User: The target is a response regulator from Paracoccaceae, with this sequence: MKILVVEDNAIIGYDLVAMLEDWGYVAKGPLPSNEEALAEIAAFVPDAVILDIQLKGGVLSDPVADDLTRRGIPFLCLTGFDSDLYDQMPAFADVPHLEKPMGNEALRNAIQALLGSRCTCTAA

The starting binder is a nanobody: QVQLQESGGGLVQAGGSLRLSCAASGTNLYYSISGWYRQAPGKERELVAGIRSRDRTDYADSVKGRFTISRDNAKNTVYLQMNSLKPEDTAVYYCAVRSGFRGRGLEDMEYWGQGTQVTVSS

Here is the predicted structure of the unmutated complex.
Amino acid sequence: MKILVVEDNAIIGYDLVAMLEDWGYVAKGPLPSNEEALAEIAAFVPDAVILDIQLKGGVLSDPVADDLTRRGIPFLCLTGFDSDLYDQMPAFADVPHLEKPMGNEALRNAIQALLGSRCTCTAA
Amino acid sequence: QVQLQESGGGLVQAGGSLRLSCAASGTNLYYSISGWYRQAPGKERELVAGIRSRDRTDYADSVKGRFTISRDNAKNTVYLQMNSLKPEDTAVYYCAVRSGFRGRGLEDMEYWGQGTQVTVSS
């Protein structure tokens, strides 16, 4: 299972990658920008994405979320304490959010559900 | 395998109330988008109410103020409370779910229950 991490905070991002690898996933990232994330999605073809909503400079990751939705790649969003602002944005509104900081158990449960969401019905 | 079991339908007089239940197995409704749809004879299936991630709800205009969708994550069950029922609410009601991780709204449901009949008499 291949997981891409899109996160501009290097400490958070590398910690996420390390935990995913400890749990036996193939992980890549952290990718700090929309441009890098979009390029890597095309090349790596991840099975799932962990997507920070807000990137460097207050830039939102809605271009990545829109691309993932178009491709049918499952993702979950990481949020700060201002998550209510994003509830109405179409790119983020319908996916689960996980508020930072999160515990390891909460993250592991969310990842298991995220990866279990891979549905073969879209391949028909 | 995802399975959805509806219950709570039946015959009720206009102005009455019913509560529909949809018990899910094979999926965790906490991470799902769920909805209730209905289909009256000779009509297309229509969305009645949806519940999205973080319990965000949507309603058809024809049922706003009368129907309430809710979710009990401990029971893995979604509900539709139907109050002030009208003969026009007569239909087969279907529970539907999809993964919440893929984006998109309530329009591309992946799994459907078999339906429960609601009949509202004058």

Where do they meet?

Reply: The site centers on the target's Asp94–Pro96 loop, a strand carrying Phe75 and Leu76, and a helix carrying Ala113, Leu114 and Ser117. The nanobody's CDR1 and CDR3 cover the mostly hydrophobic part, while CDR2 arginines pair with target Asp87 and Asp94. Numbering runs sequentially along each chain, without an antibody scheme. Every structure and binding outcome here is computed, not measured.

User: What does p.Arg102Gln do in CDR3?

Reply: The modelled interface deteriorates sharply. Binder Arg102 hydrogen-bonds to the target backbone at Gly72 and Ser117 and rests against Pro74 and Arg118. With the shorter, neutral glutamine, no reliable binding arrangement emerges, so reach or charge may matter.

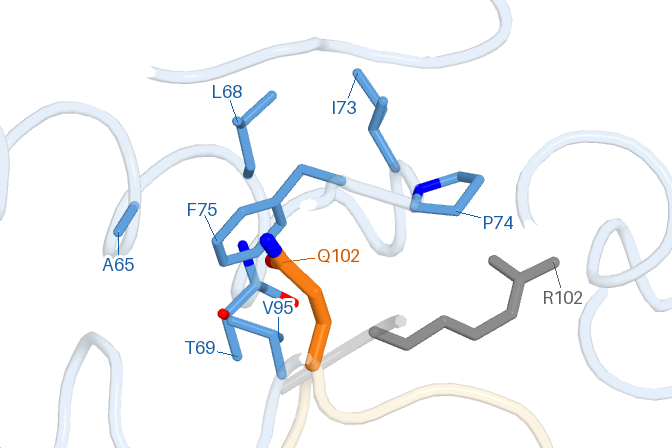
The p.Arg102Gln change is overlaid on the earlier pose, with the old side chain gray, the new one orange and target residues, including Ile73 and Pro74, blue. Dashes in these pictures mark polar contacts in a single prediction; only those that persist from model to model count as bonds in the text.

User: And p.Leu106Phe, further along that loop?

Reply: Predicted affinity increases greatly, making this the best design so far. Neither side chain touches the target steadily. Elsewhere, binder Arg98 gains a salt bridge to target Asp94, and binder Arg104 gains one to target Asp66 plus a hydrogen bond to the Pro90 backbone. Binder Arg102 loses its bond to target Gly72. Phenylalanine may act indirectly, by settling CDR3 into a more suitable shape.

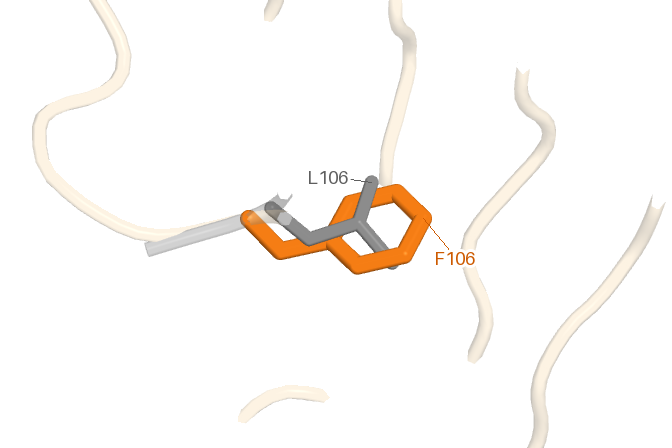
The p.Leu106Phe change is shown with no target residue near enough to draw.

User: With Phe106 carried forward, what about p.Ile33Thr in CDR1?

Reply: This is a poorer predicted binder, so Ile33 stays. Isoleucine grazes target Asp94, whereas the smaller, polar threonine makes no steady contact. Binder Ser53 also shifts its packing from target Asp94 to Pro96. These small differences do not clearly explain the decline.

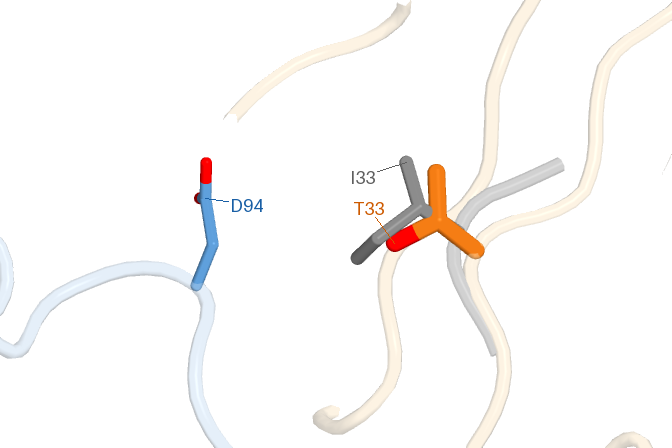
The p.Ile33Thr change appears beside target Asp94.

User: How does p.Arg52Thr fare in CDR2?

Reply: Predicted affinity is about the same, and the change is not kept. Threonine lies against target Asp94 in place of arginine's salt bridge. Among nearby adjustments, binder Arg54 and Arg104 gain contact with that aspartate, which may compensate.

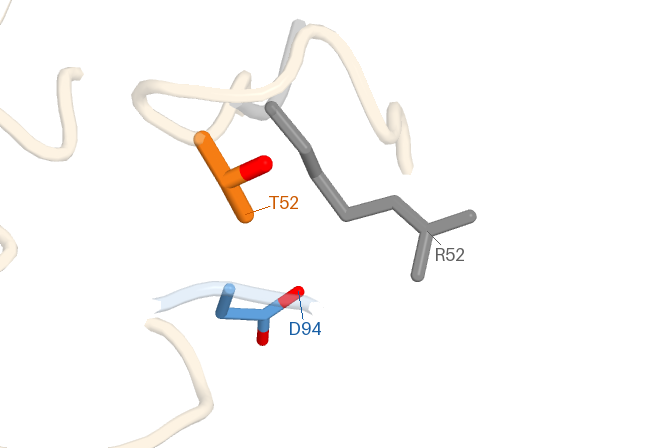
The p.Arg52Thr change is shown with target Asp94.

User: What happens with p.Phe101Val in CDR3?

Reply: The modelled interaction gets much weaker. Binder Phe101 nestles among target Pro74, Leu76, Pro96, Ala113, Leu114 and Ser117, while its backbone hydrogen-bonds to that of Phe75. The valine variant cannot be placed reliably, probably because its short, branched side chain cannot span this hydrophobic patch.

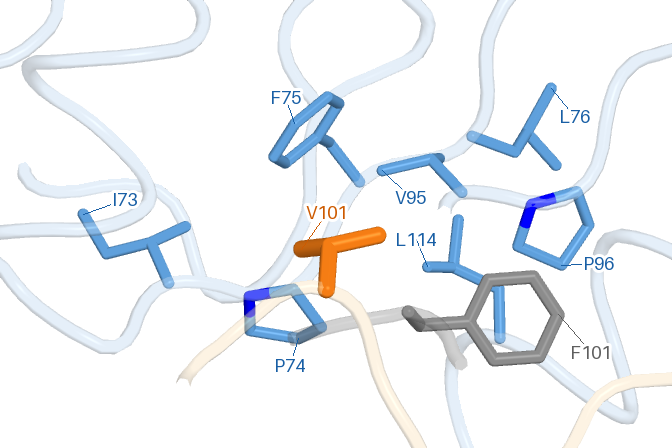
The p.Phe101Val change is laid onto the earlier pose near target Pro74, Leu76, Pro96 and Leu114.

User: What about p.Ile33Leu?

Reply: Predicted affinity decreases steeply. Leucine makes fuller contact with target Asp94 than isoleucine does, so lost contacts cannot explain this. Moving the side chain's branch point might disturb the binder's loops or crowd the charged aspartate.

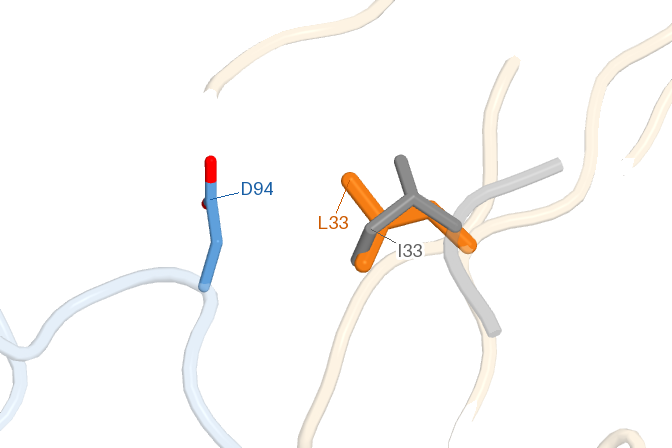
The p.Ile33Leu change is drawn next to target Asp94.

User: And the pair p.Arg54Tyr/p.Arg104Asn?

Reply: The variant is a far poorer predicted binder. In CDR2, Arg54 forms a salt bridge with target Asp87, bonds to the Ala93 and Val95 backbone and touches His97. In CDR3, Arg104 pairs with target Asp66 and contacts Thr69, Pro90 and Ala91. Replacing both leaves no dependable pose. Losing positive charge against an acidic surface is a plausible cause, but neither change can be blamed individually.

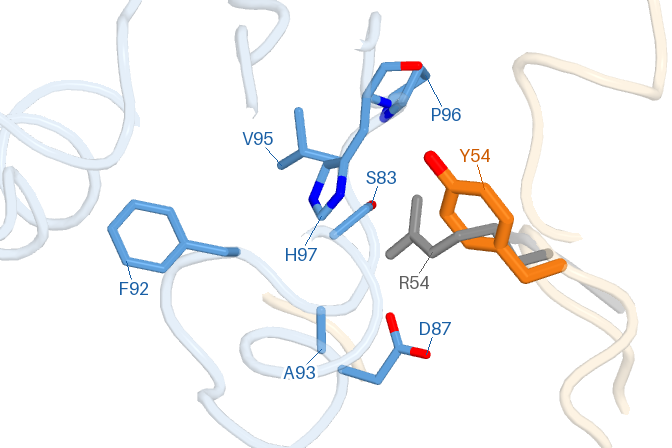
The p.Arg54Tyr change is overlaid on the earlier pose near target Asp87, Ala93, Val95 and His97.

User: What comes of p.Tyr31Ile in CDR1?

Reply: The modelled interface deteriorates greatly. Binder Tyr31 lies against target Pro96 and Ala113, and with isoleucine the binder's placement becomes uncertain. A broad aromatic ring probably covers these small nonpolar residues better than a branched chain can.

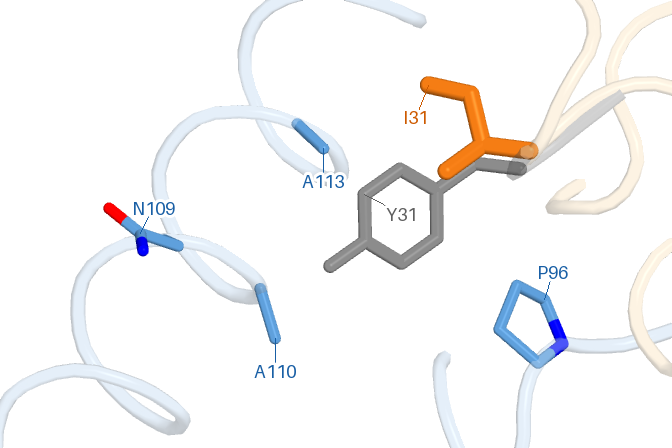
The p.Tyr31Ile change is shown with target Pro96, Asn109, Ala110 and Ala113.

User: And p.Gly100Phe in CDR3?

Reply: It brings a large decrease in predicted affinity. Binder Gly100 only brushes target Asp94, Val95 and Pro96, and phenylalanine yields no trustworthy complex. There may be no room for a ring, or the loop may need glycine's backbone freedom.

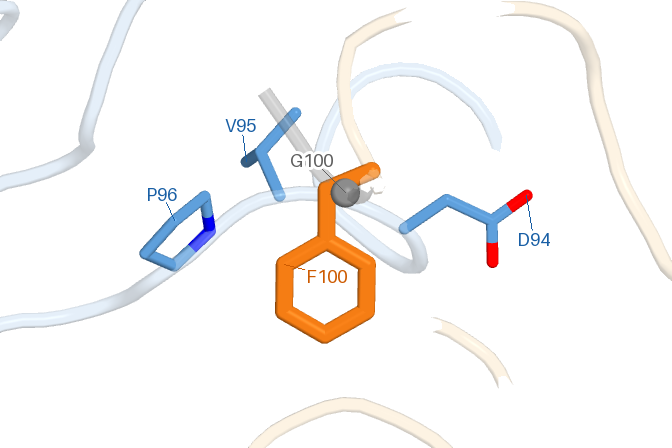
The p.Gly100Phe change appears alongside target Asp94, Val95 and Pro96.

User: What does p.Phe101Trp/p.Arg102Tyr do?

Reply: The modelled interaction gets far weaker. The original binder residues fill the hydrophobic patch and bond to the target's Ser117 backbone, while the new pair finds no convincing fit. Tryptophan may be too bulky, tyrosine may be a poor substitute for arginine, or both.

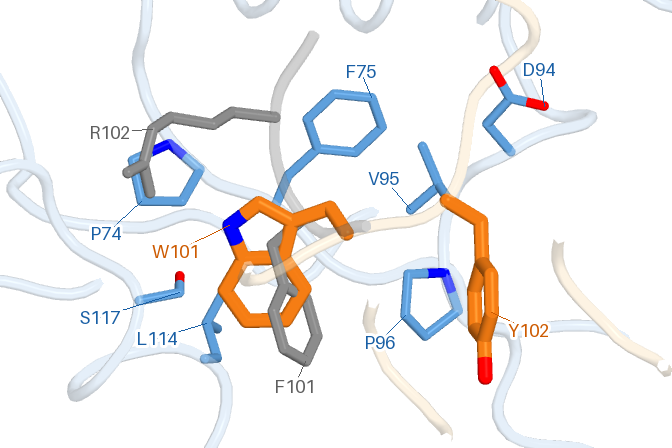
The p.Phe101Trp/p.Arg102Tyr changes are laid onto the earlier pose near target Pro74, Pro96, Leu114 and Ser117.

User: How about p.Arg102Pro?

Reply: This is a much poorer predicted binder. Arginine touches target Pro74 and bonds to the Ser117 backbone, but the proline variant has no well-defined position. Proline cannot donate that hydrogen bond, and it may also constrain the loop beside binder Phe101.

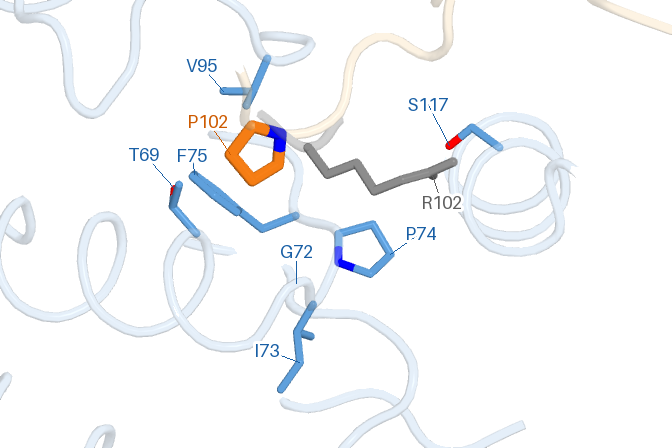
The p.Arg102Pro change is shown with target Gly72, Pro74 and Ser117.

User: What about p.Arg56Asn in CDR2?

Reply: The modelled interaction holds about steady, and Arg56 is retained. Arginine leans on target Asp87, which the shorter asparagine only skims, and binder Ser53 loses its packing against target Asp94. These contacts seem to contribute little here.

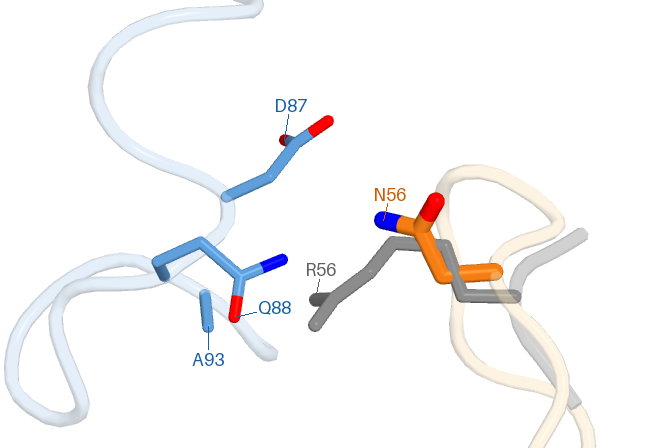
The p.Arg56Asn change is drawn near target Asp87, Gln88 and Ala93.

User: And p.Arg102Glu?

Reply: Predicted affinity decreases sharply. Where arginine reaches target Pro74 and Ser117, glutamate gives no reliable arrangement. Its carboxylate cannot donate a hydrogen bond to a backbone carbonyl. Since neutral glutamine and proline also fare badly, charge reversal is unlikely to be the whole reason.

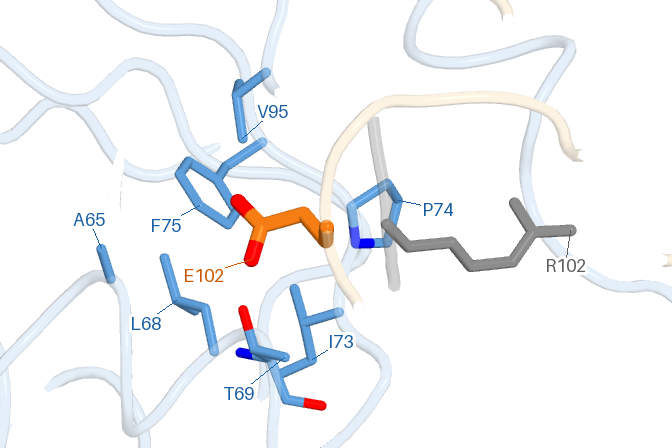
The p.Arg102Glu change is overlaid on the earlier pose near target Thr69, Ile73 and Pro74.

User: What happens with p.Tyr31Trp/p.Arg52Thr?

Reply: The modelled interface improves, and both changes join Phe106 in the best design so far. Binder Trp31 keeps tyrosine's contacts with target Pro96 and Ala113 and also reaches Ala110. Binder Thr52 again trades the salt bridge with target Asp94 for simple contact. Because p.Arg52Thr alone is neutral, the larger ring is the likelier source of the gain, though it is not tested separately.

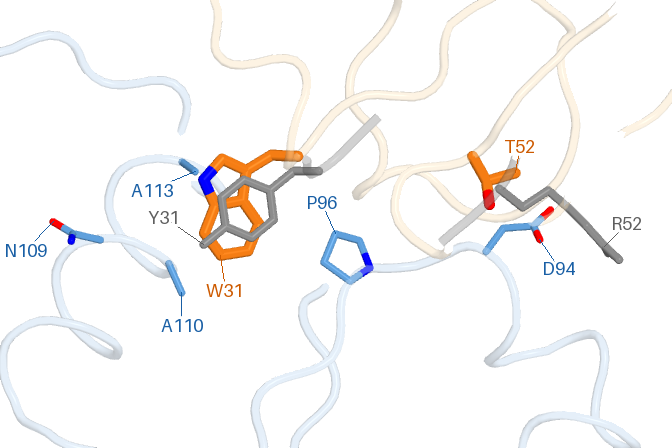
The p.Tyr31Trp/p.Arg52Thr changes appear with target Asp94, Pro96, Ala110 and Ala113.

User: On that background, what does p.Ile33Thr do?

Reply: It gives a better predicted binder, which becomes the best design so far. Threonine again gives up the faint contact with target Asp94. Relative to the parent design, however, binder Ser99 gains contact with target Ser117, and binder Arg104 picks up the salt bridge to target Asp66 and the bond to the Pro90 backbone. The same change is harmful alongside Tyr31 and Arg52, so its effect appears indirect and dependent on those binder residues.

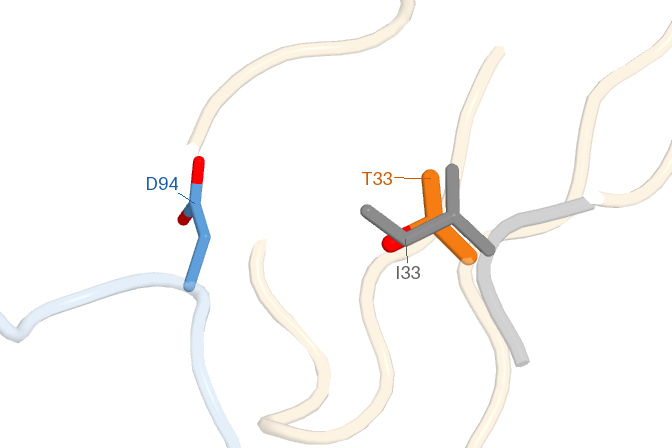
The p.Ile33Thr change is shown near target Asp94.

User: With Thr33 kept, how does p.Ser99Thr/p.Arg102Tyr fare?

Reply: The modelled interface deteriorates markedly. Both CDR3 positions lose hold of target Ser117: Thr99 has no steady partner, and Tyr102 lies along target Gly72, Ile73 and Pro74. Binder Arg104 also loses its bonds to target Asp66 and Pro90. The other replacements of Arg102 make tyrosine a suspect, but this pair does not isolate it.

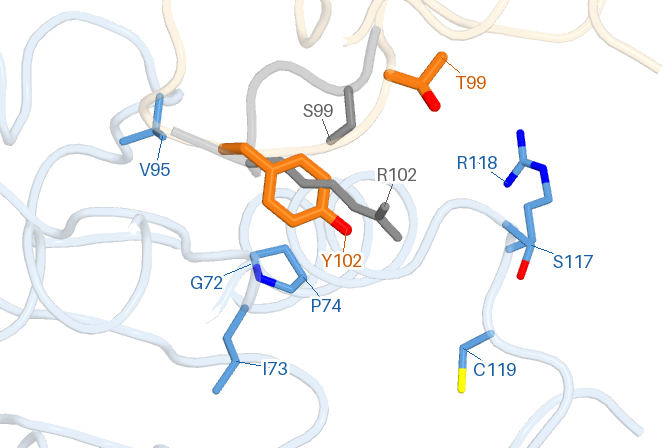
The p.Ser99Thr/p.Arg102Tyr changes are drawn with target Gly72, Ile73, Pro74 and Ser117.

User: And p.Phe101Met?

Reply: The modelled interaction gets weaker, so Phe101 stays. Methionine preserves the backbone bond to target Phe75 and most of the hydrophobic contacts, but misses target Pro74 and Ser117. Its flexible chain probably fills the patch less completely than a phenyl ring.

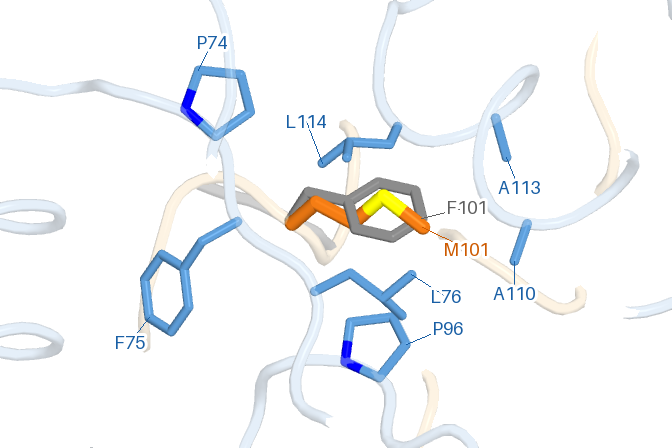
The p.Phe101Met change is shown among target Pro74, Phe75, Leu76, Pro96 and Leu114.

User: Which design is best overall?

Reply: The one carrying p.Tyr31Trp/p.Ile33Thr/p.Arg52Thr/p.Leu106Phe is a far better predicted binder than the start, with a confidently modelled interface. Its sequence is: QVQLQESGGGLVQAGGSLRLSCAASGTNLYWSTSGWYRQAPGKERELVAGITSRDRTDYADSVKGRFTISRDNAKNTVYLQMNSLKPEDTAVYYCAVRSGFRGRGFEDMEYWGQGTQVTVSS

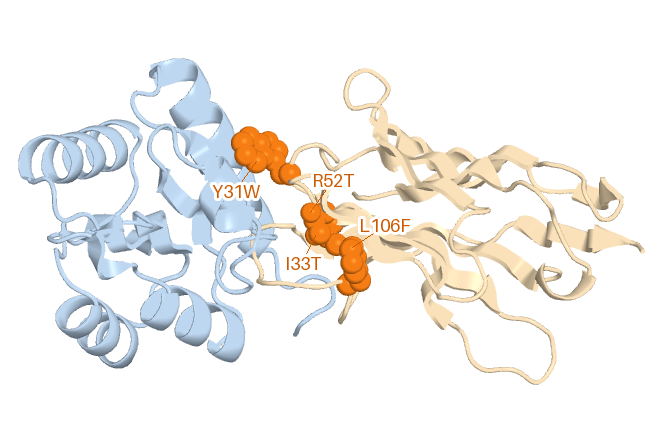
The whole final complex shows the target in pale blue and the binder in pale orange, with side chains that differ from the start as orange spheres.

User: What does this target want from a binder?

Reply: The predictions favor an aromatic center flanked by arginines. Binder Phe101 fills the patch around target Leu76, Pro96 and Leu114, while binder Trp31 covers target Pro96, Ala110 and Ala113. Binder Arg102 bonds to the target's Ser117 backbone. Binder Arg54 and Arg104 pair with target Asp87 and Asp66, respectively, though they are only tested together.

Within the binder, the predictions also favor glycine at 100, phenylalanine at 106 and, once Trp31 and Thr52 are present, threonine at 33. The latter two positions apparently help without steady target contact. Positions 52 and 56 tolerate threonine and asparagine, respectively. The changes to avoid are aliphatic replacements for the rings at 31 and 101, bulk at 100, leucine at 33, replacing Arg102, and removing Arg54 and Arg104 together.